Tuning a nanobody against a 1,4-alpha-glucan branching enzyme

The target is a 1,4-alpha-glucan branching enzyme from Pseudomonadota, possibly just one domain of it, and the binder is a 124-residue nanobody. Every structure and outcome here is a computed prediction, and none comes from an assay.

Target sequence: MAETTTDHQTVREWAERHQGKPAAVRSTHKGGDVGIVRIMFPDAPNSEHDALVEISWDEFFDEFEKKQLALLYEPDSMFSKMVSRENAGGRGH

Starting nanobody: QVQLQESGGGLVQPGGSLRLSCAASGRIDSRDAIGWFRQAPGKGREFVASIISIGGITDYTDSVKGRFTISRDNAKNTMYLQMNNLKPEDTATYYCARDGGNYSALEEEEYDHWGQGTQVTVSS

Numbering runs sequentially along each chain, with no antibody scheme applied. The starting design sits against the target strand running from S80 to S84. In CDR3, Y103 and A105 pair backbone to backbone with target M82, D99 forms a salt bridge with target K81, and E110 forms one with target R38. CDR2's isoleucines cover a patch that includes target L72, F79 and V83. At the edges, binder R31 pairs with target E74, and framework K65 with target E86.

Each trial alters the incumbent, meaning the best design so far, and is compared with it.

1. What does Y103R do in CDR3? Result: it is expected to be a stronger binder and becomes the incumbent. The tyrosine lay against target R38 and L52 and paired with the backbone of M82. The arginine still rests on R38, but forms a salt bridge with target E48 and a backbone hydrogen bond to K81. Binder E107 also gains a salt bridge to target K67. The new charge pairs plausibly outweigh the cost of placing one arginine beside another.

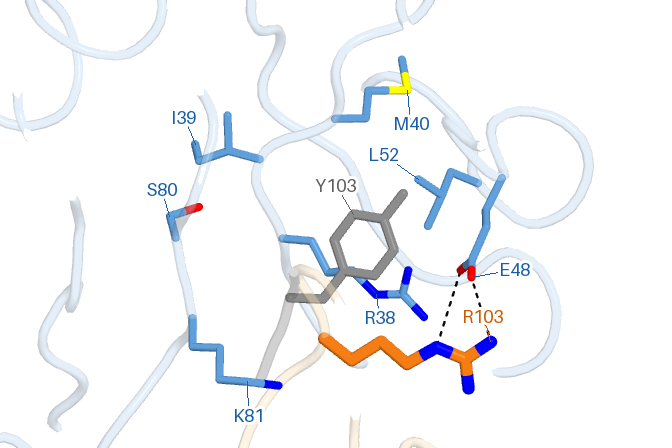
Y103R near target R38, E48 and K81, with the old side chain in gray, the new one in orange and target residues in blue. Each close-up shows one of several predicted models, with close polar atoms joined by dashes; some don't hold up in repeat predictions, and the text doesn't count them.

2. How do I57V and T58L fare together in CDR2? Result: the prediction is about level, so the incumbent stays. The shorter valine keeps isoleucine's contacts with target L72 and V83 but no longer reaches N87. Position 58 loses its backbone hydrogen bond to that same residue. Either N87 matters little here, or new contacts with target K81 and S80 compensate.

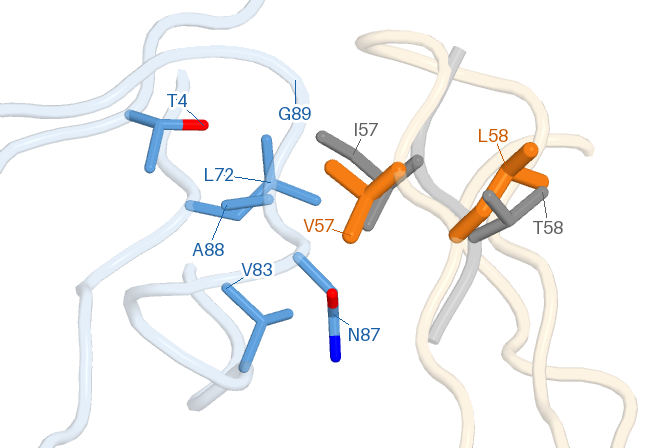
I57V and T58L beside target L72, V83 and N87.

3. What about S104R, in CDR3? Result: it is expected to hurt badly and is dropped. The serine only grazed target I36 and M82, yet with arginine the complex has no dependable predicted arrangement. Position 104 lies between residues that hydrogen-bond to the target strand, so a long side chain may simply have nowhere to go.

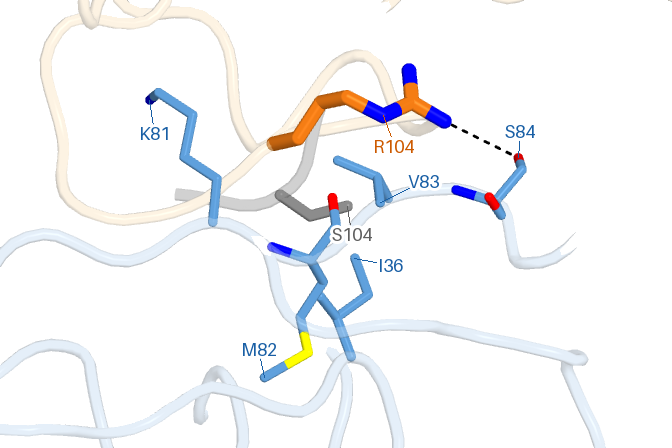
S104R with target I36, K81 and M82.

4. How does CDR3 respond to D99E, G101L and R103F? Result: the variant comes out behind in the prediction. Glutamate preserves aspartate's bonds to target K81, while leucine loses glycine's backbone bond to it. Phenylalanine rests on target R38 and restores the pairing with M82, but cannot form a salt bridge with E48. That loss is a reasonable suspect, though the changes are not separated.

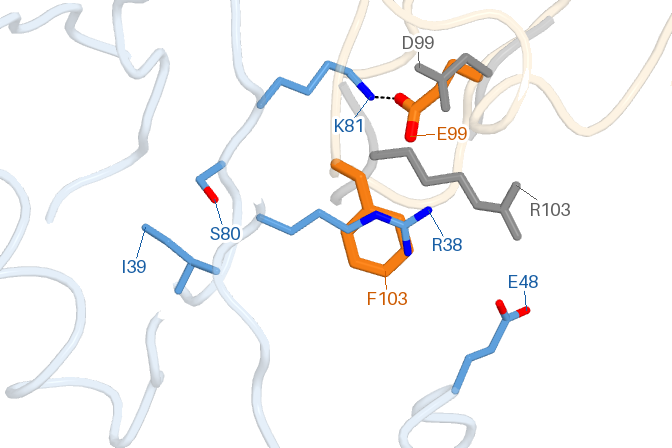
R103F and D99E near target R38, E48 and K81.

5. What happens with N102Q, which lengthens a CDR3 side chain by one carbon? Result: a weaker binder is expected. Glutamine keeps asparagine's hydrogen bond to the target M78 backbone and its contact with F79, and also reaches F41. Next door, however, binder R103 loses its backbone bond to target K81. The extra length may nudge the loop out of place.

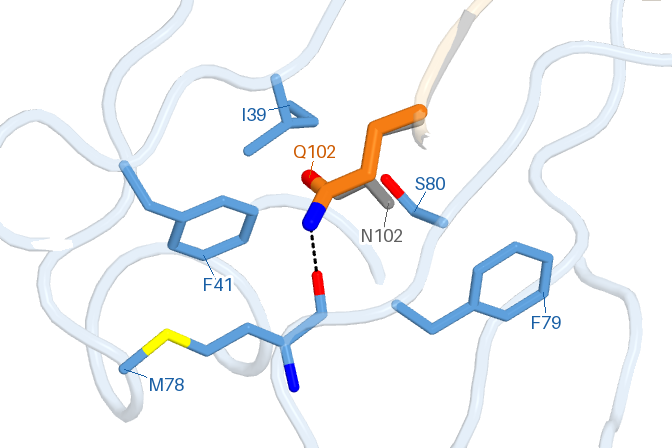
N102Q among target F41, M78 and F79.

6. What comes of D59N in CDR2 with N102I and E107Q in CDR3? Result: the trio falls far behind in the prediction. In the incumbent, D59 hydrogen-bonds to target S84 and N87, N102 bonds to the M78 backbone, and E107 pairs with K67. The changes remove negative charges and a polar side chain at once. No reliable complex emerges, so the damage cannot be traced to any one of them.

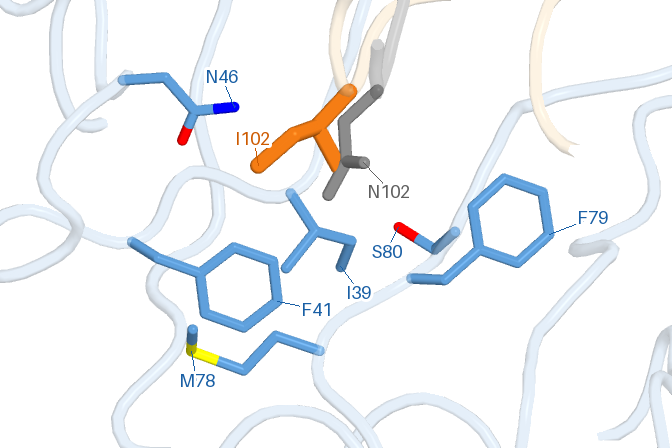
N102I near target F41, M78 and F79.

7. Where do D32N in CDR1 and A105T in CDR3 leave the design? Result: together they are expected to hurt. Position 32 only skims target K81 before and after, and threonine keeps alanine's backbone pairing with M82. The differences appear nearby: binder D99 and R103 lose backbone bonds to K81, although R31 gains one. A branched side chain at 105 could be shifting the loop, but the lost charge at 32 could also matter.

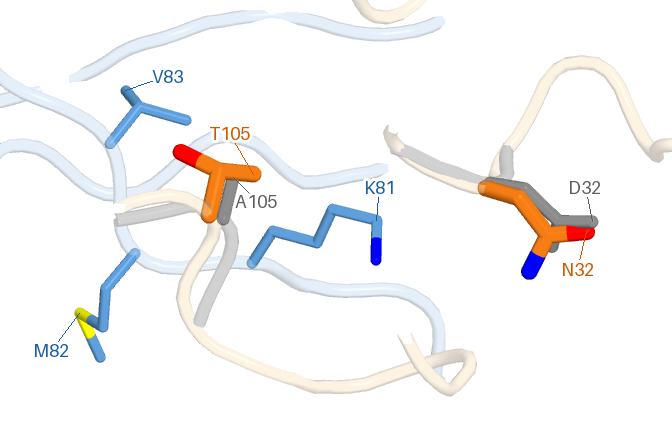
A105T and D32N by target K81, M82 and V83.

8. How do R31I and D32P in CDR1 combine with N102H in CDR3? Result: a much weaker binder is expected. The model finds no convincing placement, leaving only the old contacts to reason from. Isoleucine cannot reproduce R31's salt bridge with target E74, proline restricts the backbone near K81, and histidine puts a ring where asparagine bonded to M78. Any of these could contribute.

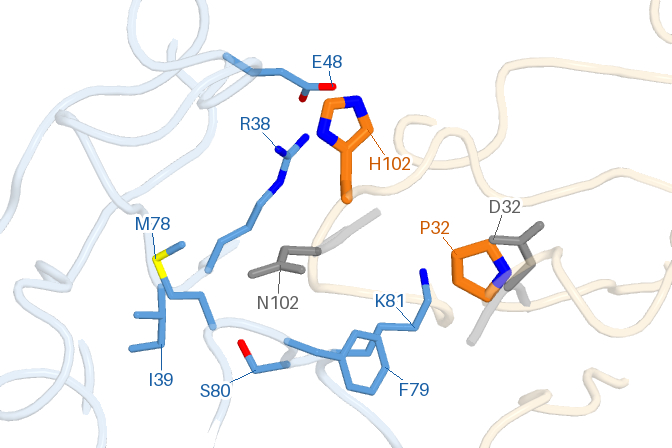
N102H and D32P, with the variant laid onto the earlier design's pose, near target M78, F79 and K81.

9. What is the effect of T58I in CDR2 with G101D in CDR3? Result: the prediction hardly moves, and the incumbent is retained. Isoleucine keeps threonine's bond to target N87, which runs through the backbone and needs no hydroxyl. Aspartate at 101 makes no lasting contact, and both it and binder D99 lose backbone bonds to target K81. Binder G100 picks one up, suggesting that this stretch can trade partners.

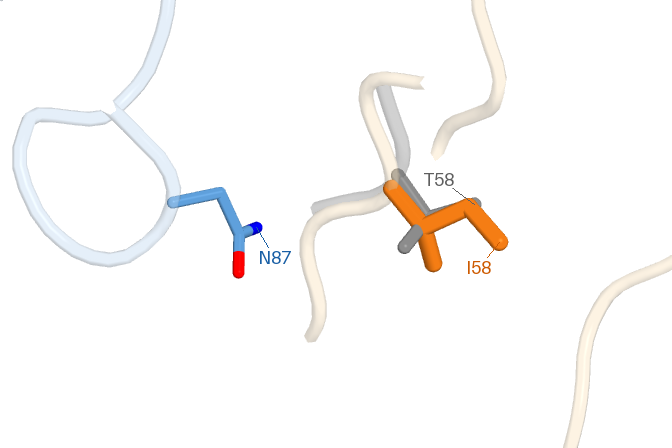
T58I next to target N87.

10. What if CDR3 takes D99F, G100F and N102D? Result: the set is expected to hurt severely, and no trustworthy complex is predicted. Phenylalanine at 99 cannot keep the salt bridge with target K81, and another ring replaces a glycine that just brushed that lysine. Aspartate at 102 lacks the amide that could donate a hydrogen bond to the target M78 backbone. Crowding and lost polar bonds are both plausible causes.

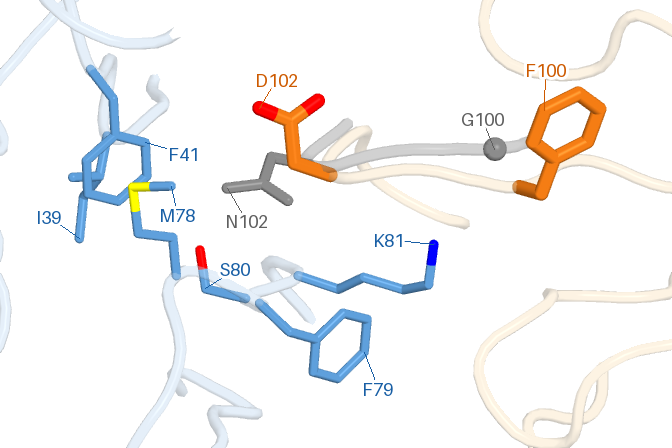
N102D and G100F around target M78, F79 and K81.

11. How does I54K in CDR2 do alongside N102Y and L106Y in CDR3? Result: this design comes out behind in the prediction. Lysine gives up isoleucine's contact with target A2 and forms a salt bridge with E74, while binder R31 loses its own. Tyrosine at 102 trades target M78 and F79 for F41. At 106, where leucine covered target V83 and S84, tyrosine spreads over I36, L69, M82 and V83 and bonds to the V37 backbone. The broader coverage apparently does not repay the losses.

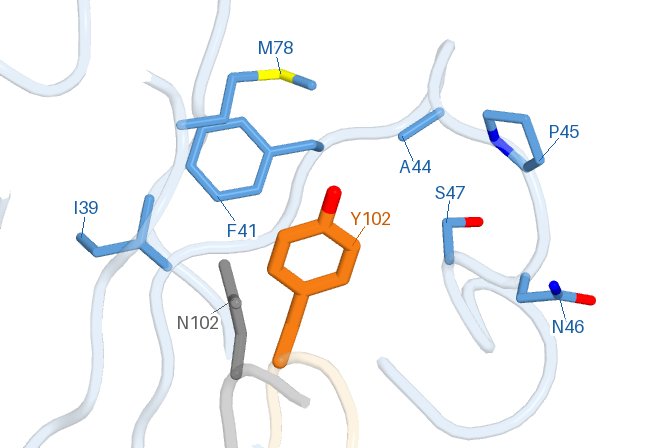
N102Y near target F41, N46 and M78.

12. What follows from D59T in CDR2 plus N102Q and S104D in CDR3? Result: the variant trails by a wide margin in the prediction, with no credible docked structure. Threonine replaces the aspartate that bonded to target S84 and N87, and N102Q was already unfavorable alone. S104D puts a larger, charged group beside target I36 and M82. That echoes trial 3 with the opposite charge, although this trial does not isolate it.

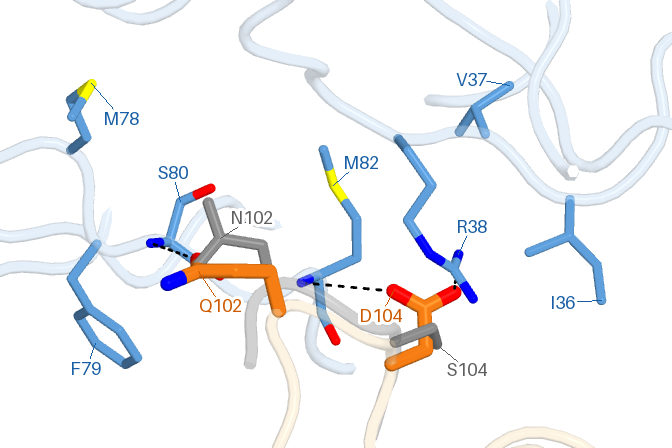
N102Q and S104D with target I36, M78, F79 and M82.

13. How do D32Y, I54L and G100Q, one in each CDR, perform? Result: they are expected to make a weaker binder. Tyrosine, like aspartate, scarcely meets target K81, and glutamine loses glycine's light contact with it. Leucine keeps target A2 and F79 but lets go of E74. Further along CDR2, binder D59 loses its bonds to target S84, so the added bulk may be altering how the nanobody sits.

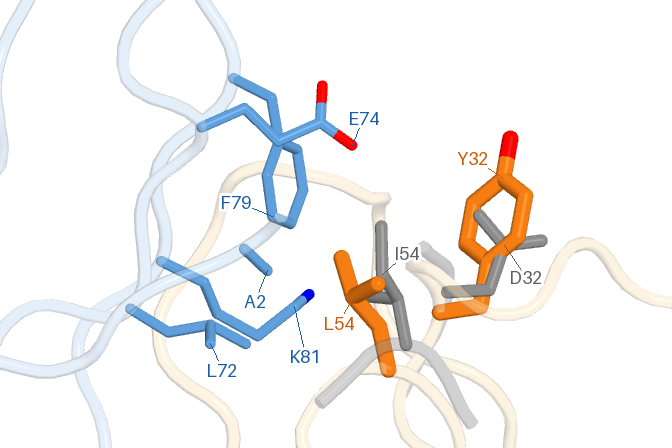
I54L and D32Y near target A2, E74, F79 and K81.

14. What do S53L in CDR2 and D99S in CDR3 do? Result: the pair is expected to be a much stronger binder and becomes the incumbent. Position 53 has no persistent target contact with either residue. Serine at 99 keeps the backbone bond to target K81 but gives up the salt bridge, and binder A33 now presses against that lysine. Binder D59 loses its bonds to target S84, and I57 its contact with V83. These contacts do not explain so large a gain. A smaller residue may accommodate K81 better, or leucine may steady CDR2.

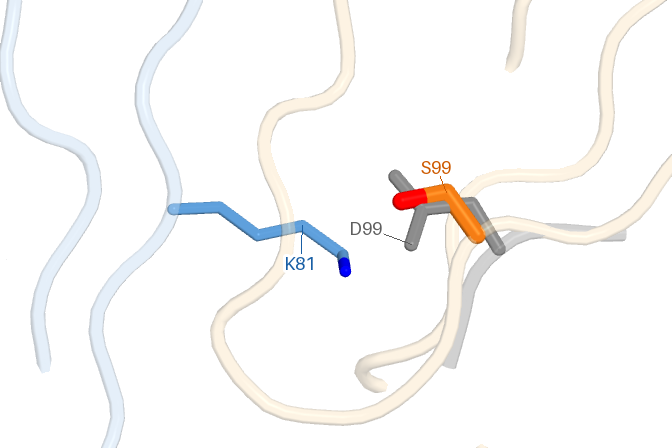
D99S beside target K81.

15. What about I57G in CDR2 with S99T in CDR3? Result: they come out far behind in the prediction. Glycine removes the side chain that covered target L72. Threonine loses serine's backbone bond to target K81, and binder A33 slips off that residue too. Valine was tolerated at 57 in trial 2, so the lost hydrophobic cover is a plausible cause, as is the extra methyl at 99.

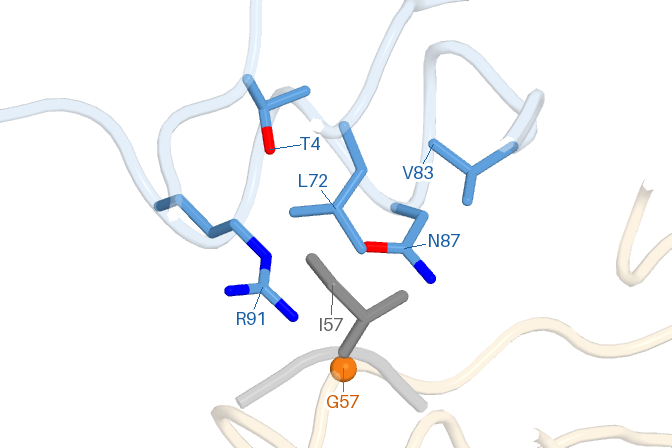
I57G near target L72, V83 and N87.

16. How does D59L in CDR2 work with G100S and S104G in CDR3? Result: the combination is expected to help and becomes the incumbent. Leucine exchanges aspartate's hydrogen bond to target N87 for hydrophobic contact with V83. Positions 100 and 104 still touch the target only lightly, while binder S99 adds a hydrogen bond to K81. Covering V83 and freeing space at 104 both make chemical sense, but neither is tested alone.

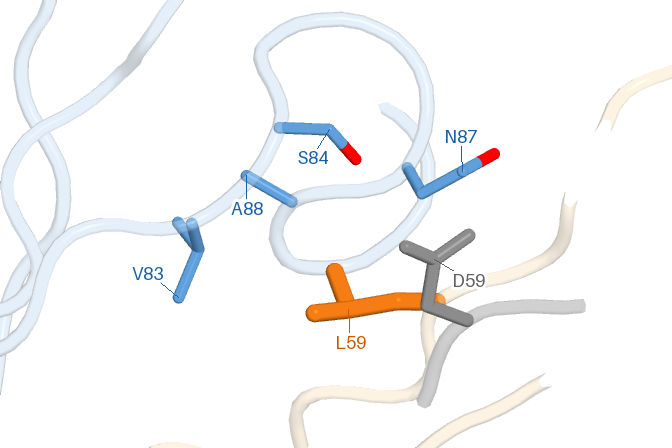
D59L with target V83, S84 and N87.

17. What does R103T do in CDR3? Result: a far weaker binder is expected. Threonine keeps the contact with target R38 and the backbone bond to K81, and it removes the like-charge pairing with R38. But it cannot form the salt bridge with E48, and binder A33 also loses its contact with K81. Together with trials 1 and 4, this suggests that reaching E48 is worth the repulsion.

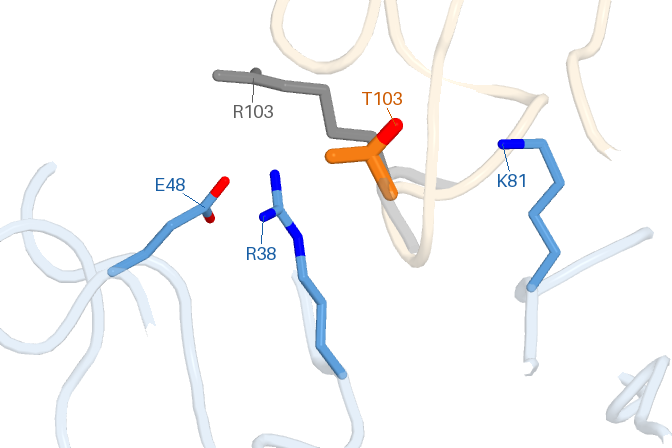
R103T among target R38, E48 and K81.

18. What happens with I52S in CDR2 plus S100G and L106G in CDR3? Result: the changes are expected to hurt considerably, and the incumbent stands. Serine only skims target L72 and K81, where isoleucine sat snugly, and glycine at 106 abandons V83 and S84. Position 100 remains marginal. The stripped hydrophobic contacts are the likeliest explanation, though their shares are unknown.

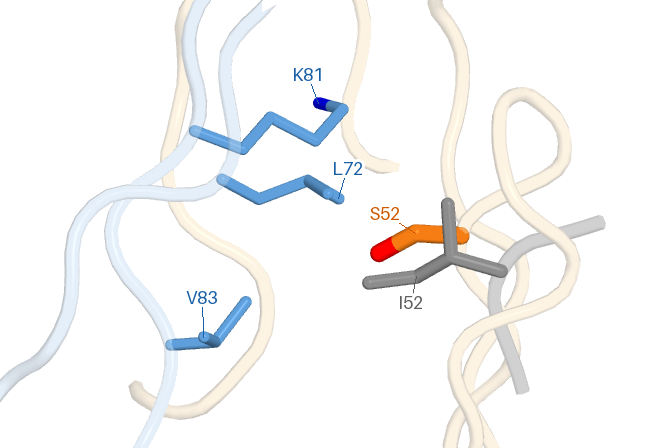
I52S facing target L72, K81 and V83.

The best design overall comes from trial 16 and carries S53L, D59L, D99S, G100S, Y103R and S104G. It comes out far ahead of the start in the prediction, and its interface is modelled with confidence.

Final nanobody: QVQLQESGGGLVQPGGSLRLSCAASGRIDSRDAIGWFRQAPGKGREFVASIILIGGITLYTDSVKGRFTISRDNAKNTMYLQMNNLKPEDTATYYCARSSGNRGALEEEEYDHWGQGTQVTVSS

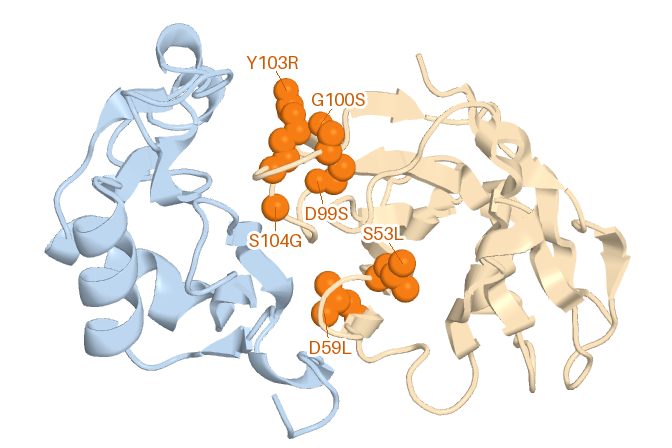
The final complex, with the target in pale blue, the binder in pale orange and side chains that differ from the start as orange spheres.

So what does this target want? The predictions favor a CDR3 that hydrogen-bonds along target K81 and M82, using binder positions 99, 101, 103 and 105. The best-supported side chain is arginine at 103, which reaches target E48. Asparagine is favored at 102, by the M78 backbone, as are serine at 99 and glycine or serine at 104, though the gains at those last two positions came with other changes.

Around that core, the predictions favor aliphatic side chains at binder 52, 54, 57, 59 and 106, covering target L72, F79 and V83. Salt bridges from binder R31, K65 and E110 to target E74, E86 and R38 line the edges, while position 58 appears forgiving. They argue against bulk at 104, replacing N102 or R103, and paring the hydrophobic residues down to glycine or serine. They also caution against chasing contacts for their own sake, since a large predicted gain came in a design that gave up a salt bridge.